# Side-chain recognition between a minibinder and signal peptidase I

The target is signal peptidase I from Paenibacillaceae.

Target sequence: MNAISALLILLTVLFGNPTEKTFIIDGPSMSPTINHGDRVMVNTELNDRIGKDDIIIFEQDDKSFCKRVIGIEGDHIETVGTQIRVNGKERYQSEAQIGKDTDITLQKDEFYVIGDNLDNSLDSRTYGPIKRSQIIGKVTSVMKMTNTNRIEEKRP

Starting minibinder: DDWELVSFNSDEEDGRYTFEFEFRRGNREVDIEVVFDEDDDGNPFLKVTIRLYDDGKLVEEMELIMYNEKLRKLTPEEREEVARKFAKEVIEAQ

Predicted starting complex, target first:
Amino acid sequence: MNAISALLILLTVLFGNPTEKTFIIDGPSMSPTINHGDRVMVNTELNDRIGKDDIIIFEQDDKSFCKRVIGIEGDHIETVGTQIRVNGKERYQSEAQIGKDTDITLQKDEFYVIGDNLDNSLDSRTYGPIKRSQIIGKVTSVMKMTNTNRIEEKRP
Amino acid sequence: DDWELVSFNSDEEDGRYTFEFEFRRGNREVDIEVVFDEDDDGNPFLKVTIRLYDDGKLVEEMELIMYNEKLRKLTPEEREEVARKFAKEVIEAQ
């Protein structure tokens, strides 16, 4: 077992809960927060409320997605061209318009989600709010790894 | 077959905690750095950097970064305890 694998196990033991599972993220939509190949721990026991800025795993159209919650029950979401406003404040702006202009107030059990990689994400701008029943779990940890092999003398 | 801890250093500056370990076994050396800090957006992270040397030459460098909000709640003593556990696991994997 190499050192990185041992450390990943230790991180899960020290900072994980029995109800948490590890997933490997496929795709760029949460870059740079979560890059393709990064690992996440996900709490699948949804006793806690899902709040704004939480990162979640959910099912949509028979696929699993990882996105950030930017709106919850009672929030007013406006998308106008490239801008996304939450409760009247400009919070996000893409380079190109994604989806149609919208103006909604989120109802009970509705969540508005976007990818942090705003210009490369299929999210609520396209398919609207998601329902609580679609949510598999909340991301509680992001783990990033690199390995660089090279020859360089340690300085005395 | 025993790795010897030849250097340990700890530092705290502006909420950034750094723990450095140097282990040697004959002509081999393992340097381990464990950092607790926040990124530019205030997200707490733990970073472990491992450098492996053979005959004074850097052979491999590995880095693991974990973001987890529970890191905010660690005391300075708990951070050192975690760092020492990480160093132990790295050495045992060698």

The structures and binding effects described here come from computational prediction, and none has been measured.

## The rim and the core

The first mutant combines E22Q and G56L, and its predicted binding is unchanged from that of the starting design, which serves as the reference. Neither binder position has a steady partner beforehand. The new strand residue Gln22 and loop residue Leu56 only graze Arg155 in the target's tail, probably too lightly to matter.

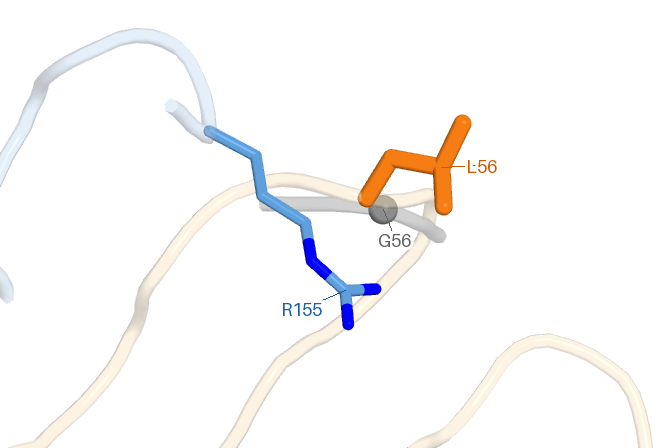
G56L beside the target's Arg155, with the old side chain in gray, the new one in orange and target residues in blue. Each close-up shows one of several predicted models, with close polar atoms joined by dashes; the discussion ignores those that don't recur across predictions.

With I50L and K85W, the binder is predicted to bind worse. Leu50, in its fourth strand, settles against the target's Ala3, while Trp85, in its second helix, meets the target's Leu10 and Val13. Both original residues made only faint contacts. However, binder Lys70 loses its hydrogen bond to target Asn17, and binder Leu74 leaves target Phe15. The bulky indole may disturb the fit along the target's helix, though either edit could be responsible.

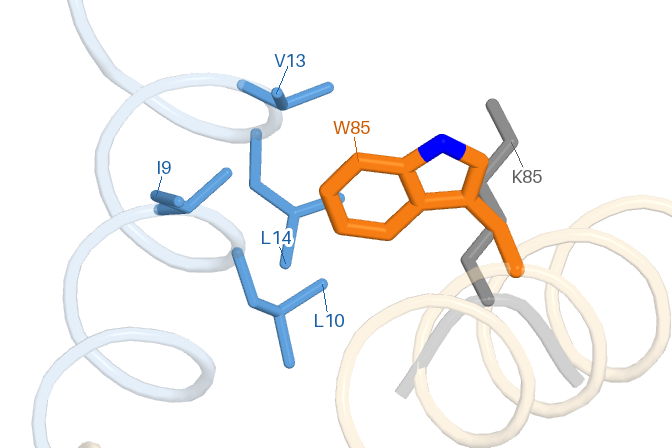
K85W with the target's Ile9, Leu10, Val13 and Leu14.

The mutant carrying E61K and L64A also has reduced predicted binding. Both positions lie in the binder's fifth strand, which pairs with a target strand. Leu64 nestles among the target's Leu7, Leu8, Leu11 and Met145, whereas alanine keeps only Leu7. Lys61 lacks the backbone hydrogen bond that Glu61 makes with target Thr148, and the binder shifts position. Both the emptied hydrophobic space and the loosened pairing are plausible causes.

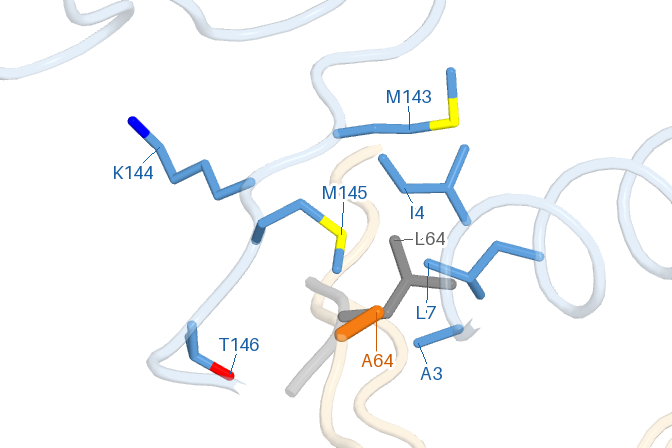
L64A among target residues including Ile4, Leu7 and Met145.

## The paired strands and their surroundings

I50V together with E63T leaves predicted binding about the same. The shorter Val50 gives up faint contacts with the target's Ala3 and Leu7, while binder Met62 picks up Ala3. In the pairing strand, Thr63 keeps the backbone hydrogen bond to target Thr146, a bond that needs no particular side chain.

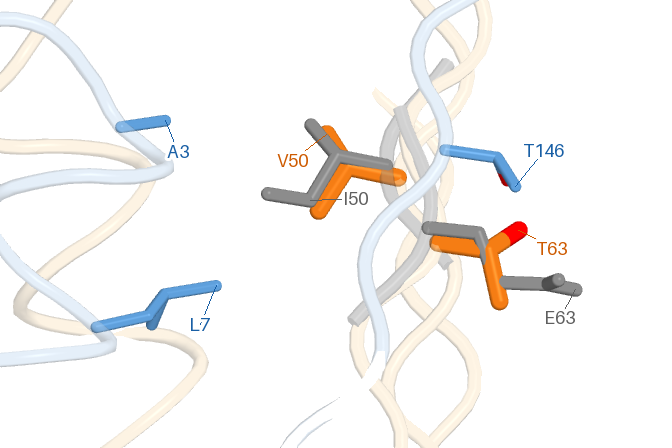
E63T and I50V with the target's Ala3, Leu7 and Thr146.

E29W, in the binder's third strand, makes no appreciable difference to predicted binding. Neither glutamate nor tryptophan makes steady contact with the target, so the added aromatic surface has no partner.

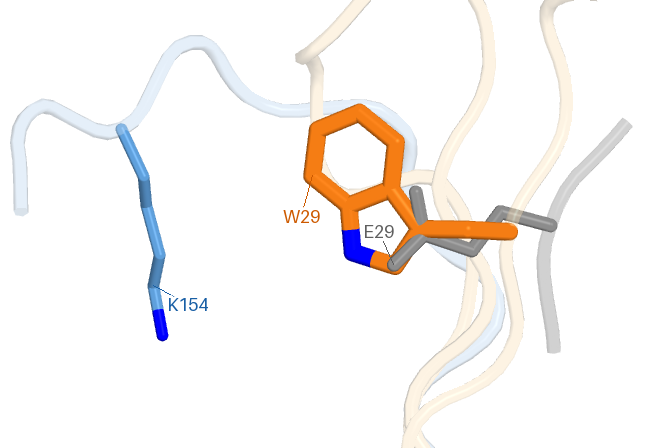
E29W shown with the target's Lys154.

The mutant with L58K and I65M is predicted to bind about as well as the reference. Lys58 drops the leucine's glancing contact with target Arg150, and Met65 preserves the backbone bond to target Lys144. Both changes are in the pairing strand, but neither removes a substantial contact.

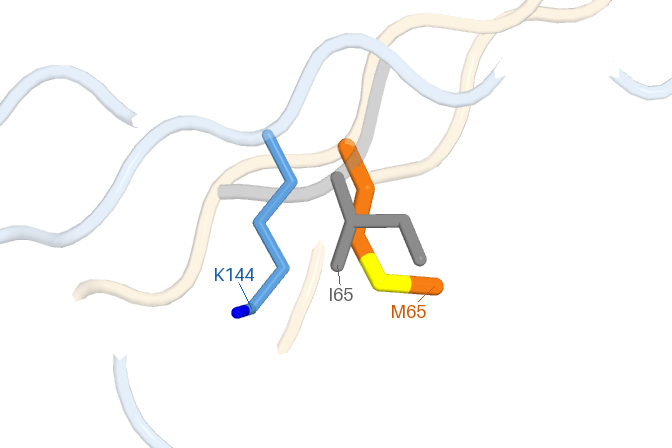
I65M next to the target's Lys144.

When E63T is combined with I65T, predicted binding improves. Both threonines retain their backbone bonds, to the target's Thr146 and Lys144 respectively, and Thr63 adds a further hydrogen bond to Thr146. Threonine suits this setting because its branched side chain favors strand geometry and carries a hydroxyl. Yet E63T alongside I50V gave neither the extra bond nor a gain, so it cannot take sole credit. This mutant becomes the reference, and both threonines are carried forward.

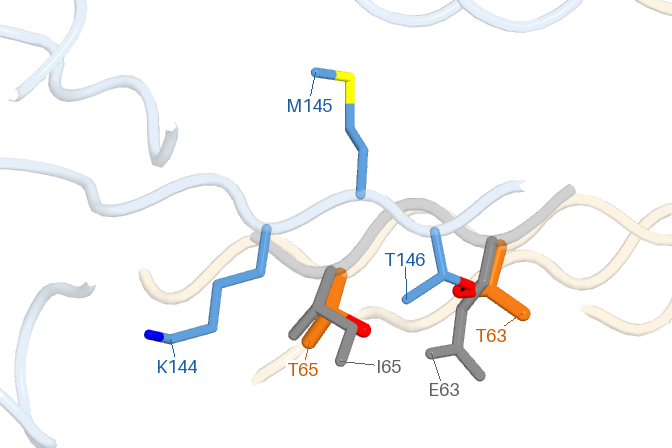
E63T and I65T opposite the target's Lys144, Met145 and Thr146.

A mutant bearing E60L and E89R is predicted to bind worse. In the pairing strand, Glu60 lies against target Asn147 and hydrogen-bonds to it; leucine has no polar group to offer and merely brushes target Asn149. Arg89, in the second helix, keeps the glutamate's contact with target Leu10. The extra bond from binder Thr63 also disappears, as does binder Lys70's packing against target Phe15. Losing the Asn147 bond is a likely cause, although the charge reversal at 89 may contribute.

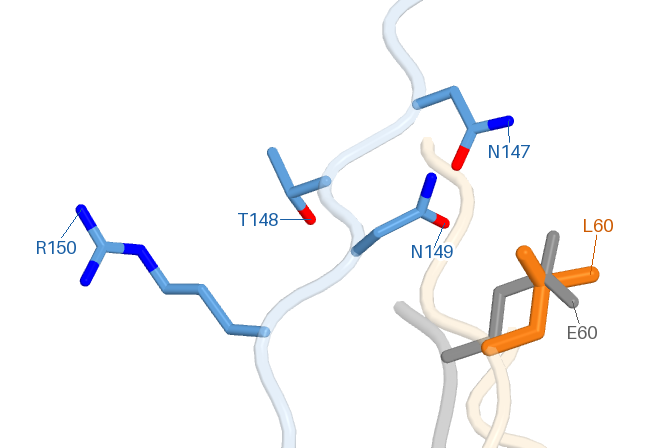
E60L beside the target's Asn147, Thr148, Asn149 and Arg150.

Predicted binding holds steady with R28H and A93V. Binder position 28, in the third strand, has no lasting target contact with either residue. Near the end of the second helix, Val93 rests against target Ala3 just as alanine does, so the extra bulk appears merely tolerated.

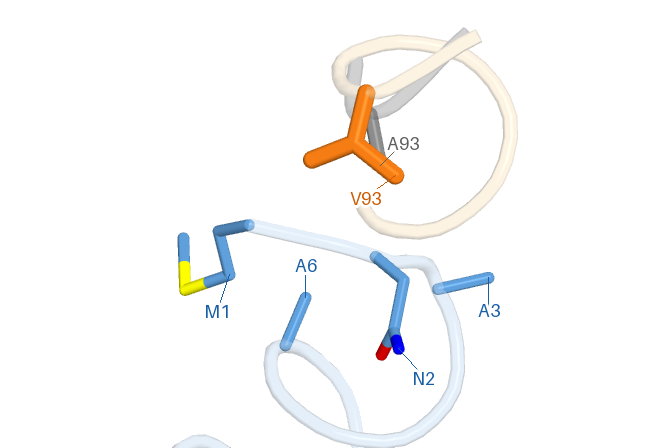
A93V near the target's Met1, Asn2, Ala3 and Ala6.

Y67F likewise leaves predicted binding unchanged. Like tyrosine, phenylalanine at this pairing-strand position bonds through its backbone to the target's Ser141 and Val142 and lies against Lys144. The hydroxyl therefore seems dispensable.

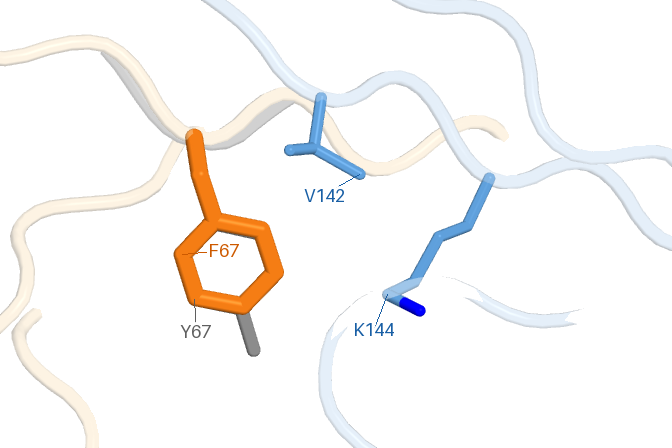
Y67F with the target's Val142 and Lys144.

## The helical face and the ends of the strand

For L46M with K85V, the prediction is essentially no change in binding. In the binder's fourth strand, Met46 keeps a faint contact with target Leu11 but loses one with Phe15. Val85 sits more firmly against target Leu10 than lysine does, while binder Val82 loses target Leu14. These small gains and losses may cancel.

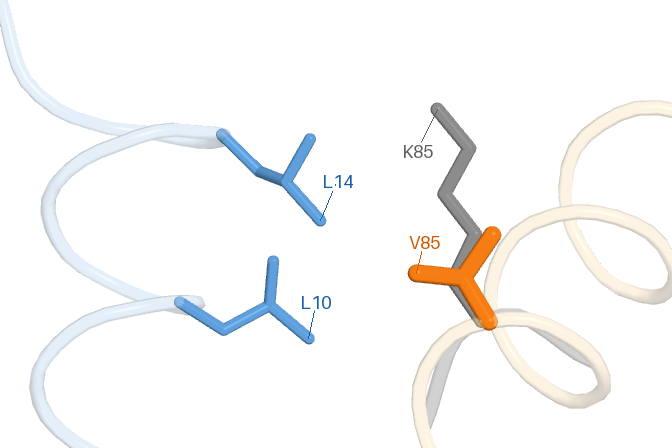
K85V facing the target's Leu10 and Leu14.

The mutant combining L64M and N68D is predicted to bind far worse. Met64 still reaches the target's Leu7 and Met145, but trades Leu8 and Leu11 for Leu10. Asp68, at the end of the pairing strand, adds a hydrogen bond to target Ser141. The binder shifts, and its Val48, Glu60 and Met62 lose their packing against the target's Leu7, Asn147 and Ile4, respectively. Position 64 may need leucine's branched shape as well as its hydrophobicity, though the new charge at 68 could also be at fault.

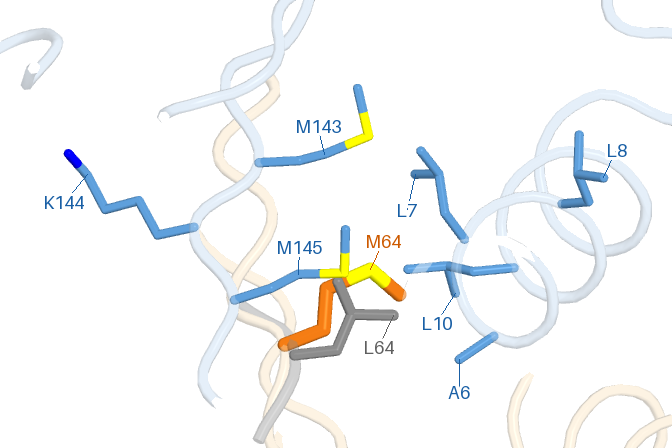
L64M among target residues including Leu7, Leu8, Leu10 and Met145.

K57L and E60Q together improve predicted binding. At the start of the pairing strand, Lys57 has no steady partner, but leucine lies against the target's Glu152 and Lys154, presumably using the nonpolar stems of these charged residues. Gln60 keeps the hydrogen bond to target Asn147 that Leu60 could not make, though it packs less closely than glutamate. Binder Glu89 also loses touch with target Leu10. The added tail contact is a plausible source of the gain, but the edits are not tested separately. Both pass into the new reference.

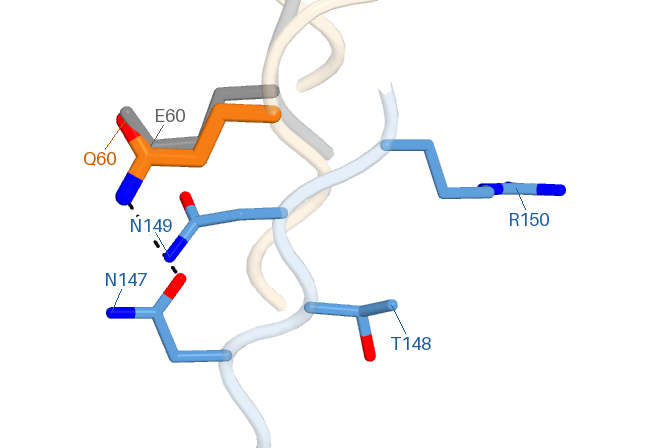
E60Q with the target's Asn147, Thr148, Asn149 and Arg150.

## Against the target's leucines

The single edit F86V is predicted to bind better. In the binder's second helix, Phe86 spans the target's Leu7, Leu10, Leu11 and Leu14, whereas valine reaches only Leu7. Meanwhile, binder Leu64 gains target Ile4 and binder Glu89 regains target Leu10. The direct contacts do not explain the improvement; perhaps removing the ring lets the target's helix seat more comfortably. This mutant becomes the reference.

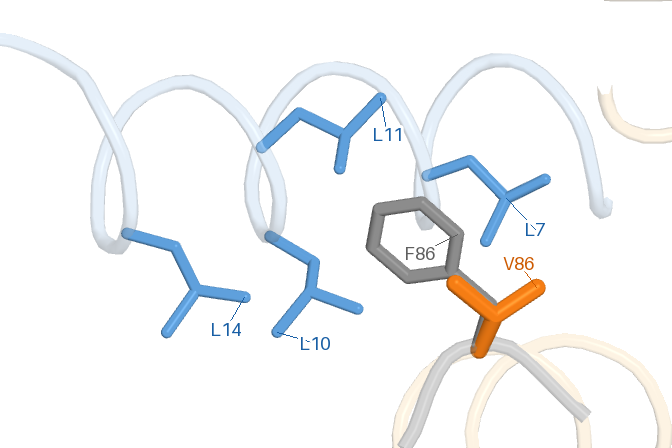
F86V facing the target's Leu7, Leu10, Leu11 and Leu14.

With T63E and L64K, predicted binding is greatly reduced. The mutant has no reliably modelled placement on the target, so its contacts cannot be read. Glu63 restores a residue the starting design accommodates, which points suspicion at Lys64. It would put a charge where leucine sits among the target's Ile4, Leu7, Leu8, Leu11 and Met145, and burying an unpaired charge is costly.

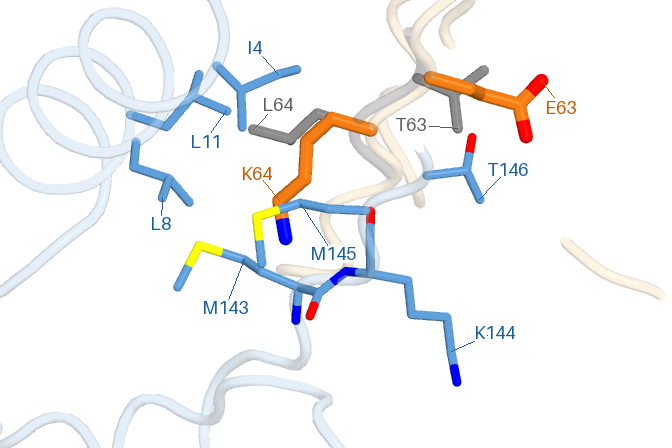
L64K and T63E laid onto the reference's pose, with target residues including Ile4, Leu8, Leu11, Met145 and Thr146.

The mutant carrying V48N and L64G is predicted to bind much worse. In the fourth strand, polar Asn48 only skims target Leu7, against which valine fits snugly. Gly64 has no side chain to fill leucine's place and is also a poor strand former. Binder Thr63 loses its extra bond to target Thr146, and binder Tyr67 its bond to target Ser141. New contacts elsewhere do not compensate, presumably because both edits remove hydrophobic support from the core.

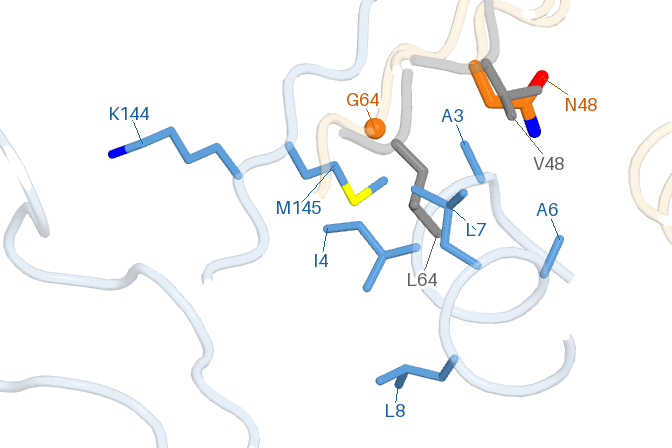
L64G and V48N with target residues including Ala3, Leu7, Leu8 and Met145.

## The complete interface

The best design overall carries K57L, E60Q, E63T, I65T and F86V. It has a confidently modelled interface and is predicted to bind far better than the starting design.

Final minibinder: DDWELVSFNSDEEDGRYTFEFEFRRGNREVDIEVVFDEDDDGNPFLKVTIRLYDDGLLVQEMTLTMYNEKLRKLTPEEREEVARKVAKEVIEAQ

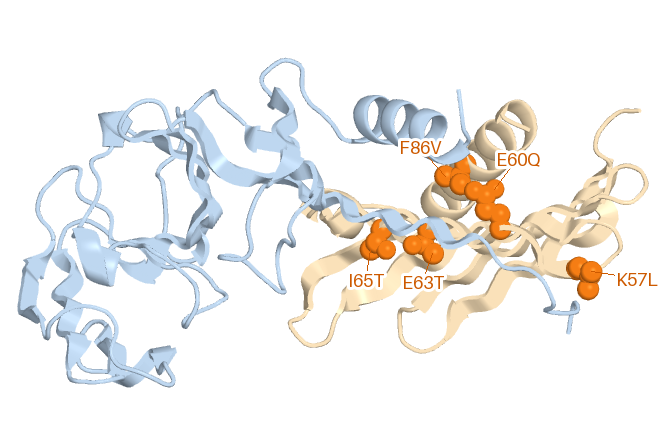
The final complex, with the target in pale blue, the binder in pale orange and the side chains that differ from the start as orange spheres.

The predictions favor a binder that pairs a strand with the target's Val142 to Ile151 while covering its helix from Ala3 to Phe15 with hydrophobic side chains. Binder Leu64 joins these two surfaces. Every mutant replacing it, whether with alanine, methionine, lysine or glycine, is predicted to bind worse, although each includes a second edit. Binder Val48, Met62, Met66, Leu71, Leu74, Val82 and Val90 complete the cover, though most are untested. At 86, compact valine is preferred to phenylalanine.

Along the binder's strand, the favored combination is leucine at 57, a hydrogen-bonding side chain such as glutamine at 60, and threonines at 63 and 65, with either tyrosine or phenylalanine at 67. The predictions argue against charge or empty space at 64, and more tentatively against a polar residue at 48, a nonpolar one at 60 and a bulky ring at 85. Edits at positions with little or no target contact, such as 22, 28, 29 and 56, bring no predicted benefit unless, as at 57, the new side chain finds a firm partner.